# Nanobody variants against an Amphi-Trp domain-containing protein

The target is an Amphi-Trp domain-containing protein from a SAR202 cluster bacterium.

Target sequence: MNTSDSNEKSKVDSEFQKYSLVGSPFKDQLKELDRLIEKTKSGTNIQIETDQENLIAIAPMKAMQGKLKCSISKSETNNWLLKLKIN

Starting nanobody, numbered sequentially rather than by an antibody scheme: EVQLQASGGGFVQPGGSLRLSCAASGATLSRYTSGWFRQAPGKEREFVSAISSGERPLHYYADSVKGRFTISRDNSKNTVYLQMNSLRAEDTATYYCAWVEIRIDEEVLDYWGQGTQVTVSS

Here is the predicted structure of the unmutated complex.
Amino acid sequence: MNTSDSNEKSKVDSEFQKYSLVGSPFKDQLKELDRLIEKTKSGTNIQIETDQENLIAIAPMKAMQGKLKCSISKSETNNWLLKLKIN
Amino acid sequence: EVQLQASGGGFVQPGGSLRLSCAASGATLSRYTSGWFRQAPGKEREFVSAISSGERPLHYYADSVKGRFTISRDNSKNTVYLQMNSLRAEDTATYYCAWVEIRIDEEVLDYWGQGTQVTVSS
């Protein structure tokens, strides 16, 4: 069972499995996004760093297919962070 | 209040064409990423196509529809279209239009229209 811990700090970054797509061609990033969306649907919270604004433009729409919650922020390296979790 | 009205579904033979429309009121679609999903009976809803915001939008397609479907937007009519050519039986599904509102450092909001049925059969 994928249970949350009893810590009052739910949703902390340490609960997300982190991936970086920085430096990969956009086409490859898009394929990996599809794979990671499927992994999120299986119960794993996923954080993705990307250097591609085009990925950020499409990723929330693709996440909707899995009824996933999605959030977007800037990374510490001035790239984008995309967080995916089960709704 | 924002409303989406999808239309253009119907019955068509394999190889035929249909054009779906998604008209919005209460929001300006060109400011959002919007697109189409479909769901066949007994299957998970799947992404079909999306068009990004702005004057030079990007167009995205699921691999299964590339080369056959074309997404477009008419800003003067606040409407997104899906031109579906070379239709196959496996394209049979209820088609839904949707859009997303991206808010930095917050959860993205999603909005959905009612579905329109597409049936491809001989």
């Amino acid at each position: 069972m994928n249970t949350s811990d009893s810590n009052e700090k739910s949703k902390v970054d340490s609960e997300f499995q982190k991936y970086s797509l920085v430096g990969s061609p956009f086409k490859d990033q898009l394929k990996e996004l599809d794979r990671l969306i499927e992994k999120t649907k299986s119960g794993t919270n996923i954080q993705i760093e990307t250097d591609q604004e085009n990925l950020i433009a499409i990723a929330p729409m693709k996440a909707m297919q899995g009824k996933l919650k999605c959030s977007i922020s800037k990374s510490e390296t001035n790239n984008w962070l995309l967080k995916l979790k089960i709704n | 209040e924002v409303q989406l009205q999808a239309s253009g579904g119907g019955f068509v033979q394999p190889g035929g064409s249909l054009r779906l429309s998604c008209a919005a009121s209460g929001a300006t679609l060109s400011r959002y990423t919007s697109g189409w999903f479909r769901q066949a009976p007994g299957k998970e809803r799947e992404f079909v196509s999306a068009i990004s915001s702005g004057e030079r939008p990007l167009h995205y397609y699921a691999d299964s529809v590339k080369g056959r479907f074309t997404i477009s937007r008419d800003n003067s009519k606040n409407t997104v279209y899906l031109q579906m050519n070379s239709l196959r039986a496996e394209d049979t599904a209820t088609y839904y239009c949707a859009w997303v509102e991206i808010r930095i450092d917050e959860e993205v909001l999603d909005y959905w229209g009612q579905g329109t049925q597409v049936t491809v059969s001989s």

Every structure and binding outcome described here comes from computation, not from experiment.

1. Editing Gly35 to Leu in CDR1 is predicted to destabilize the complex greatly. Glycine only grazes target Met61, whereas leucine presses against it, and binder Thr33 loses its hydrogen bond to the backbone of target Ala57. There may be too little room here for a large side chain. The starting design remains the parent.

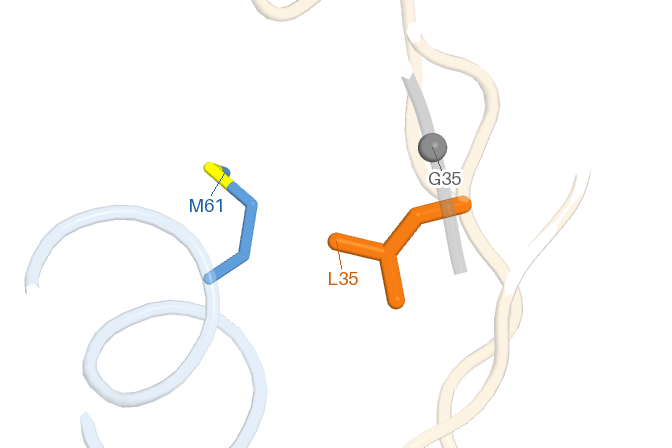
Binder Gly35 to Leu beside target Met61, with the old residue in gray, the new one in orange and the target in blue. Here and below, any dashes link polar atoms that lie close in one sampled model; the text counts only contacts that most of the models share.

2. With Val108 to Phe in CDR3, predicted binding is weaker. The ring keeps valine's contacts with target Pro60 and Cys70 and adds target Ser71 and Ile72, while the backbone hydrogen bond to Cys70 persists. The wider contact brings no benefit, perhaps because bulk fits poorly where the two backbones pair.

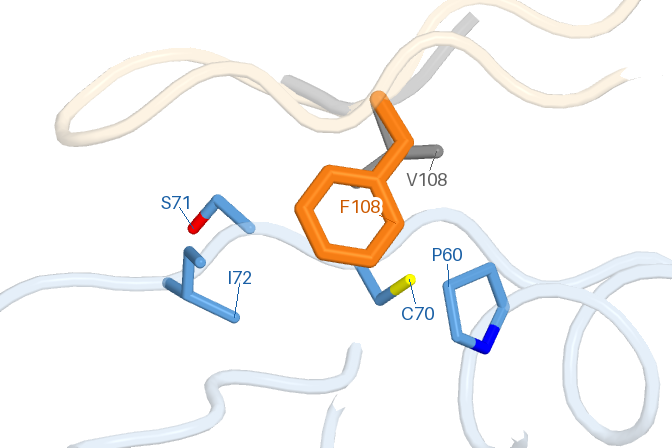
Binder Val108 to Phe, with target Pro60, Cys70, Ser71 and Ile72.

3. Ile104 to Met in CDR3 is predicted to be harmless but no help. Isoleucine lightly brushes target Ile72, Ser73 and Trp80, and the more flexible methionine settles against target Ile72, Ser73 and Lys74. The contacts do not explain why closer packing gains nothing, and the edit is not kept.

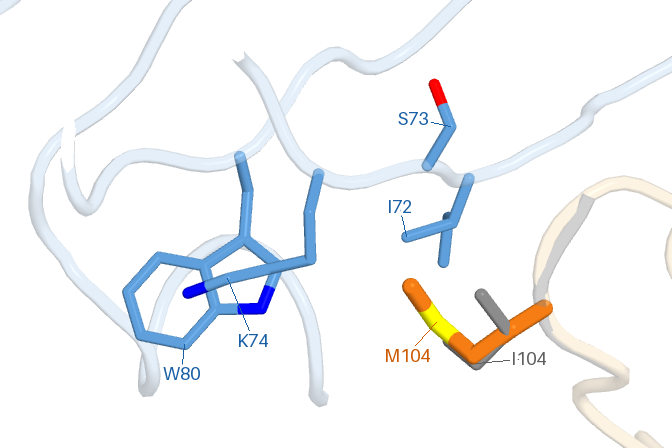
Binder Ile104 to Met, with target Ile72, Ser73, Lys74 and Trp80.

4. The CDR3 edit Val100 to Thr is predicted to stabilize the complex. Both residues lie against target Pro60, Met61 and Met64. Threonine preserves the branched shape while replacing a methyl with a hydroxyl, but the unchanged contacts leave the gain unexplained. This variant becomes the parent.

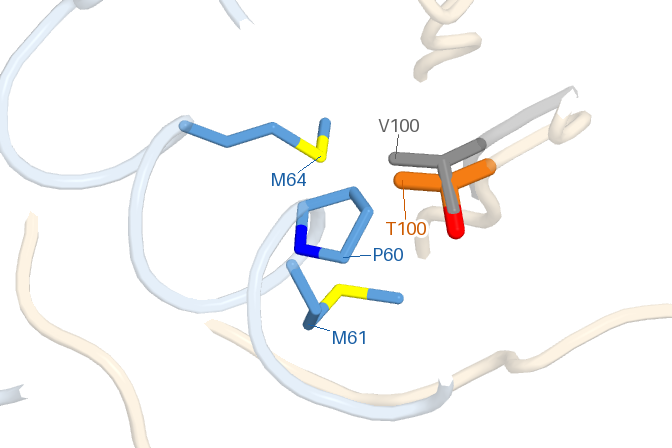
Binder Val100 to Thr, with target Pro60, Met61 and Met64.

5. Glu107 to Asp in CDR3 leaves predicted binding about the same. Glutamate rests against target Lys69 and forms a salt bridge with it, whereas the shorter aspartate only skims target Lys69, Cys70 and Ser71. The salt bridge therefore seems to contribute little. The parent keeps glutamate.

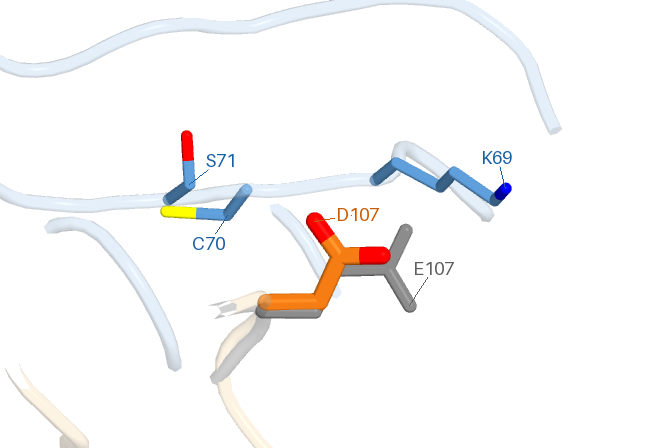
Binder Glu107 to Asp, with target Lys69, Cys70 and Ser71.

6. After Leu58 to Tyr in CDR2, the modelled interaction gets stronger. Leucine contacts target Phe26 and Asn54, while tyrosine retains only Asn54, and binder Ile102 loses contact with target Ile56. A ring with a polar tip may suit the surface around Asn54, although the contacts alone do not account for the gain. The edit is carried forward.

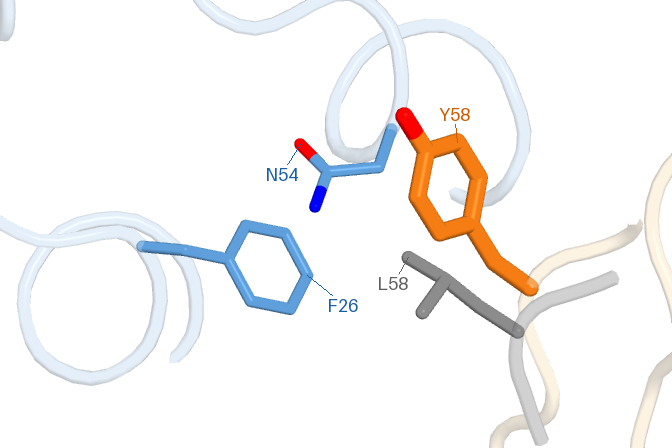
Binder Leu58 to Tyr, with target Phe26 and Asn54.

7. Asp110 to Trp in CDR3 is predicted to be very harmful. Aspartate contacts target Met64, and tryptophan extends to target Pro60 and Leu68 as well. Binder Thr100 meanwhile loses its own contact with Met64, suggesting that the large indole disturbs the existing fit. The variant is dropped.

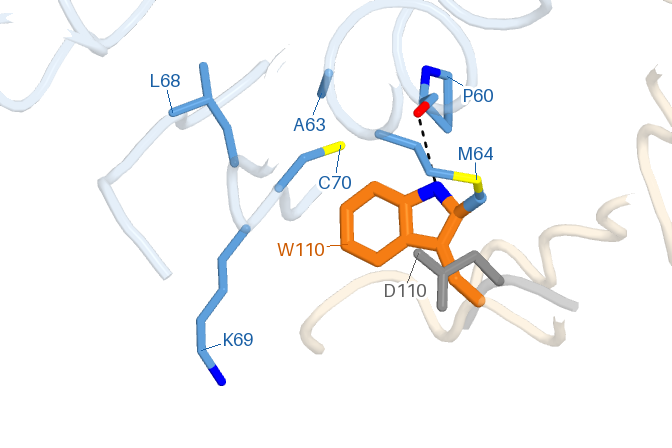
Binder Asp110 to Trp, with target Pro60, Ala63, Met64, Leu68, Lys69 and Cys70.

8. With Ser34 to Phe in CDR1, the modelled interaction is essentially unchanged. Either residue makes only glancing contact with target Met61, so the side chain probably points away from the interface. Binder Ile102 regains contact with target Ile56, but the parent stays as it is.

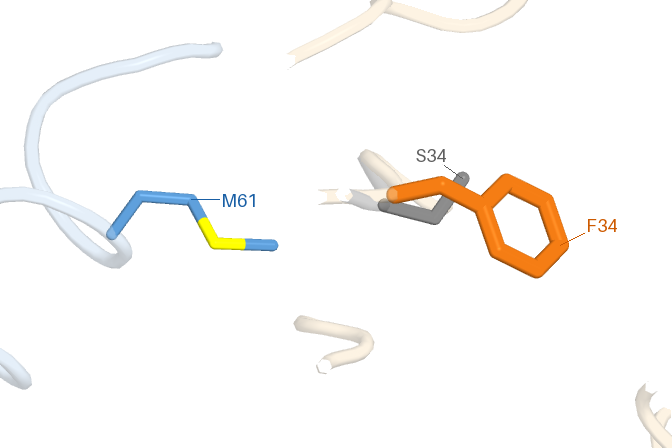
Binder Ser34 to Phe, with target Met61.

9. The CDR1 edit Thr33 to Ser is predicted to destabilize the complex. Serine preserves the hydrogen bond to the backbone of target Ala57 but no longer leans on target Met61, which binder Ala98 now contacts. Threonine's methyl group may help by filling space or by orienting the hydroxyl. Threonine is retained.

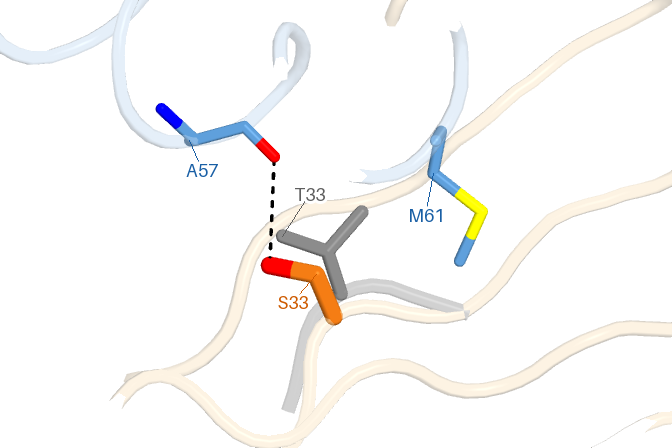
Binder Thr33 to Ser, with target Ala57 and Met61.

10. Val108 to Ser in CDR3 is predicted to be helpful. The contact with target Pro60 and the backbone pairing with target Cys70 both survive. In place of valine's packing against Cys70, the serine hydroxyl forms a hydrogen bond to that residue's backbone, plausibly securing the loop along the target strand. Binder Ile102 also picks up target Ile56. This variant becomes the parent.

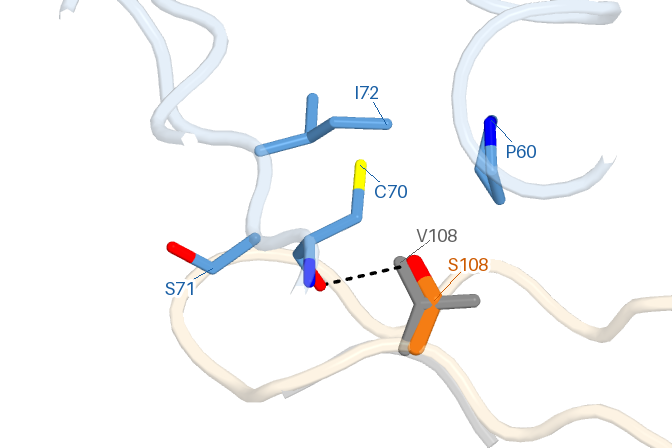
Binder Val108 to Ser, with target Pro60, Cys70, Ser71 and Ile72.

11. When Tyr58 to Leu in CDR2 is combined with Thr100 to Val, Glu106 to Arg and Ser108 to Pro in CDR3, predicted binding is much weaker. Proline has neither a backbone NH nor a hydroxyl, and hydrogen bonding to target Cys70 disappears. Binder Leu58 contacts target Phe26 instead of target Glu53, which tyrosine reaches in this parent. Binder Val100 adds target Met64, and binder Arg106 stays peripheral. The lost strand pairing is a likely cause, but no edit is isolated. None is kept.

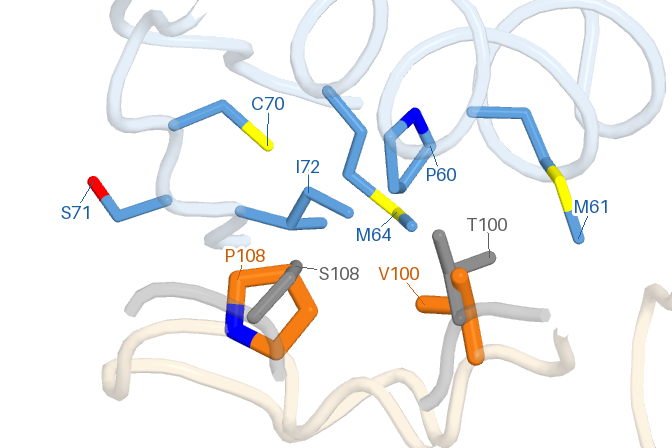
Binder Thr100 to Val and Ser108 to Pro, with target Pro60, Met61, Met64, Cys70, Ser71 and Ile72.

12. When Glu55 to Arg in CDR2 is combined with Glu101 to Leu, Glu106 to Ala and Asp110 to Gly in CDR3, the modelled interaction gets stronger. Binder positions 55 and 101 have no lasting target contact before or after. Position 106 remains at the fringe of target Cys70, Ser71 and Ile72, and binder Gly110 largely releases target Met64. Other contacts also lapse, including that of binder Thr33 with target Met61, so contacts do not explain the gain. Each edit removes an acidic side chain, which may point to a charge effect, but none can be credited alone. All are carried forward.

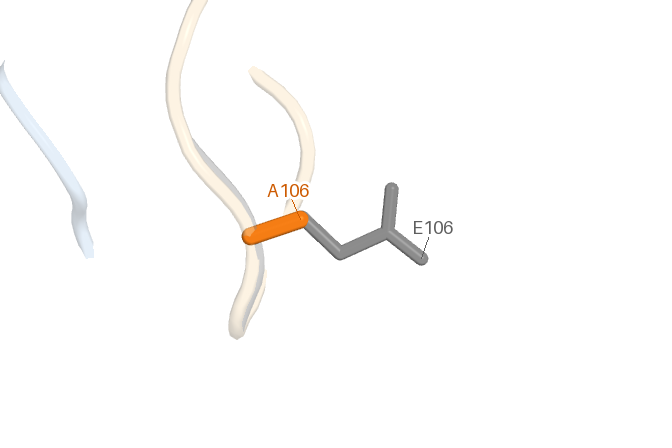
Binder Glu106 to Ala, with no target residue near enough to be drawn.

13. Together, Tyr58 to Phe in CDR2 and Thr100 to Val, Ser108 to Pro and Gly110 to Asp in CDR3 are predicted to destabilize the complex severely. Binder Phe58 exchanges target Glu53 for Phe26, binder Val100 loses target Pro60, and binder Asp110 returns to target Met64. Proline again abolishes hydrogen bonding to target Cys70, which makes it a suspect. However, this variant and variant 11 also share Val100 and the loss of Tyr58. The parent is unchanged.

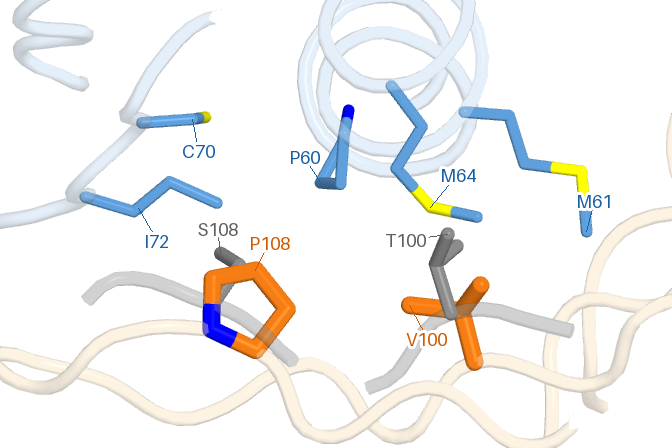
Binder Ser108 to Pro and Thr100 to Val, with target Pro60, Met61, Met64, Cys70 and Ile72.

14. Tyr58 to Arg in CDR2 is predicted to be harmful. Tyrosine lies against target Glu53 and Asn54, whereas arginine keeps only Asn54 and forms no salt bridge with the glutamate. This helical surface appears to favor a broad ring over a flexible, charged chain, and tyrosine stays.

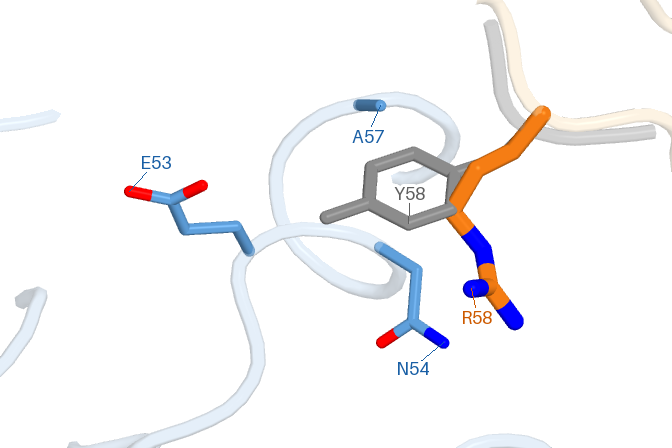
Binder Tyr58 to Arg, with target Glu53, Asn54 and Ala57.

15. With Tyr58 to Asn at the same position, predicted binding is weaker. Asparagine forms a hydrogen bond to target Asn54 but gives up the packing against target Glu53 and Asn54. Binder Tyr60 also stops resting against Asn54. The new bond apparently cannot replace the surface that the rings cover, and the edit is discarded.

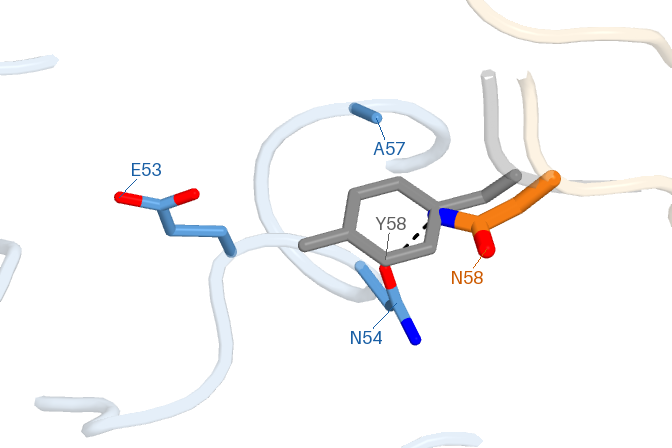
Binder Tyr58 to Asn, with target Glu53, Asn54 and Ala57.

16. After Thr33 to Tyr in CDR1, the modelled interaction gets much weaker. Tyrosine contacts target Ala57 but loses the hydrogen bond to its backbone. Binder Tyr60 also loses its bond to the backbone of target Asn54, and binder Thr100 parts from target Met64, while binder Trp112 gains target Gln65. Such scattered changes suggest that the ring shifts how the nanobody sits. The edit is not kept.

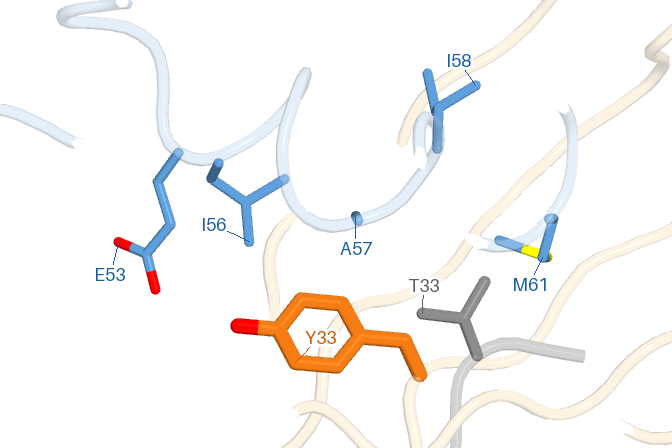
Binder Thr33 to Tyr, with target Glu53, Ile56, Ala57, Ile58 and Met61.

The best design overall is variant 12, which differs from the start by Glu55 to Arg, Leu58 to Tyr, Val100 to Thr, Glu101 to Leu, Glu106 to Ala, Val108 to Ser and Asp110 to Gly. Its predicted binding is much stronger than that of the starting nanobody, and its interface is modelled with confidence.

Final sequence: EVQLQASGGGFVQPGGSLRLSCAASGATLSRYTSGWFRQAPGKEREFVSAISSGRRPYHYYADSVKGRFTISRDNSKNTVYLQMNSLRAEDTATYYCAWTLIRIDAESLGYWGQGTQVTVSS

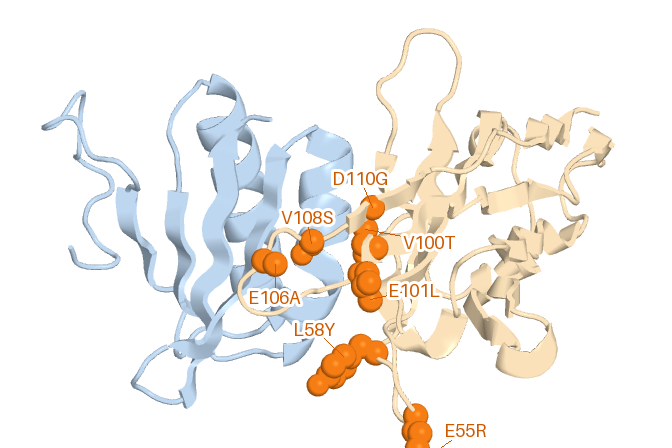
The final complex, with the target in pale blue, the binder in pale orange and side chains that differ from the start as orange spheres.

The predictions favor a binder that covers the target's nonpolar helical patch at Ile58, Pro60, Met61 and Met64. Binder framework residues Phe37, Phe47 and Trp112 supply aromatic surface there, alongside Ala98, Thr100 and Ile102 of CDR3. Of these, only position 100 is varied, and threonine is preferred to valine. CDR3 also pairs with a target strand, through backbone hydrogen bonds from binder Asp105 to target Ile72 and from binder Ser108 to target Cys70. A small hydroxyl-bearing residue is favored at 108.

Elsewhere on the binder, the models favor threonine at 33, bonded to the backbone of target Ala57, and tyrosine at 58, lying with Tyr60 against target Asn54. Fewer acidic residues at the periphery may help, although that evidence comes only from combined edits. The predictions argue against bulky side chains at binder positions 33, 35, 108 and 110, against serine at 33, against leucine, arginine or asparagine at 58, and probably against proline at 108.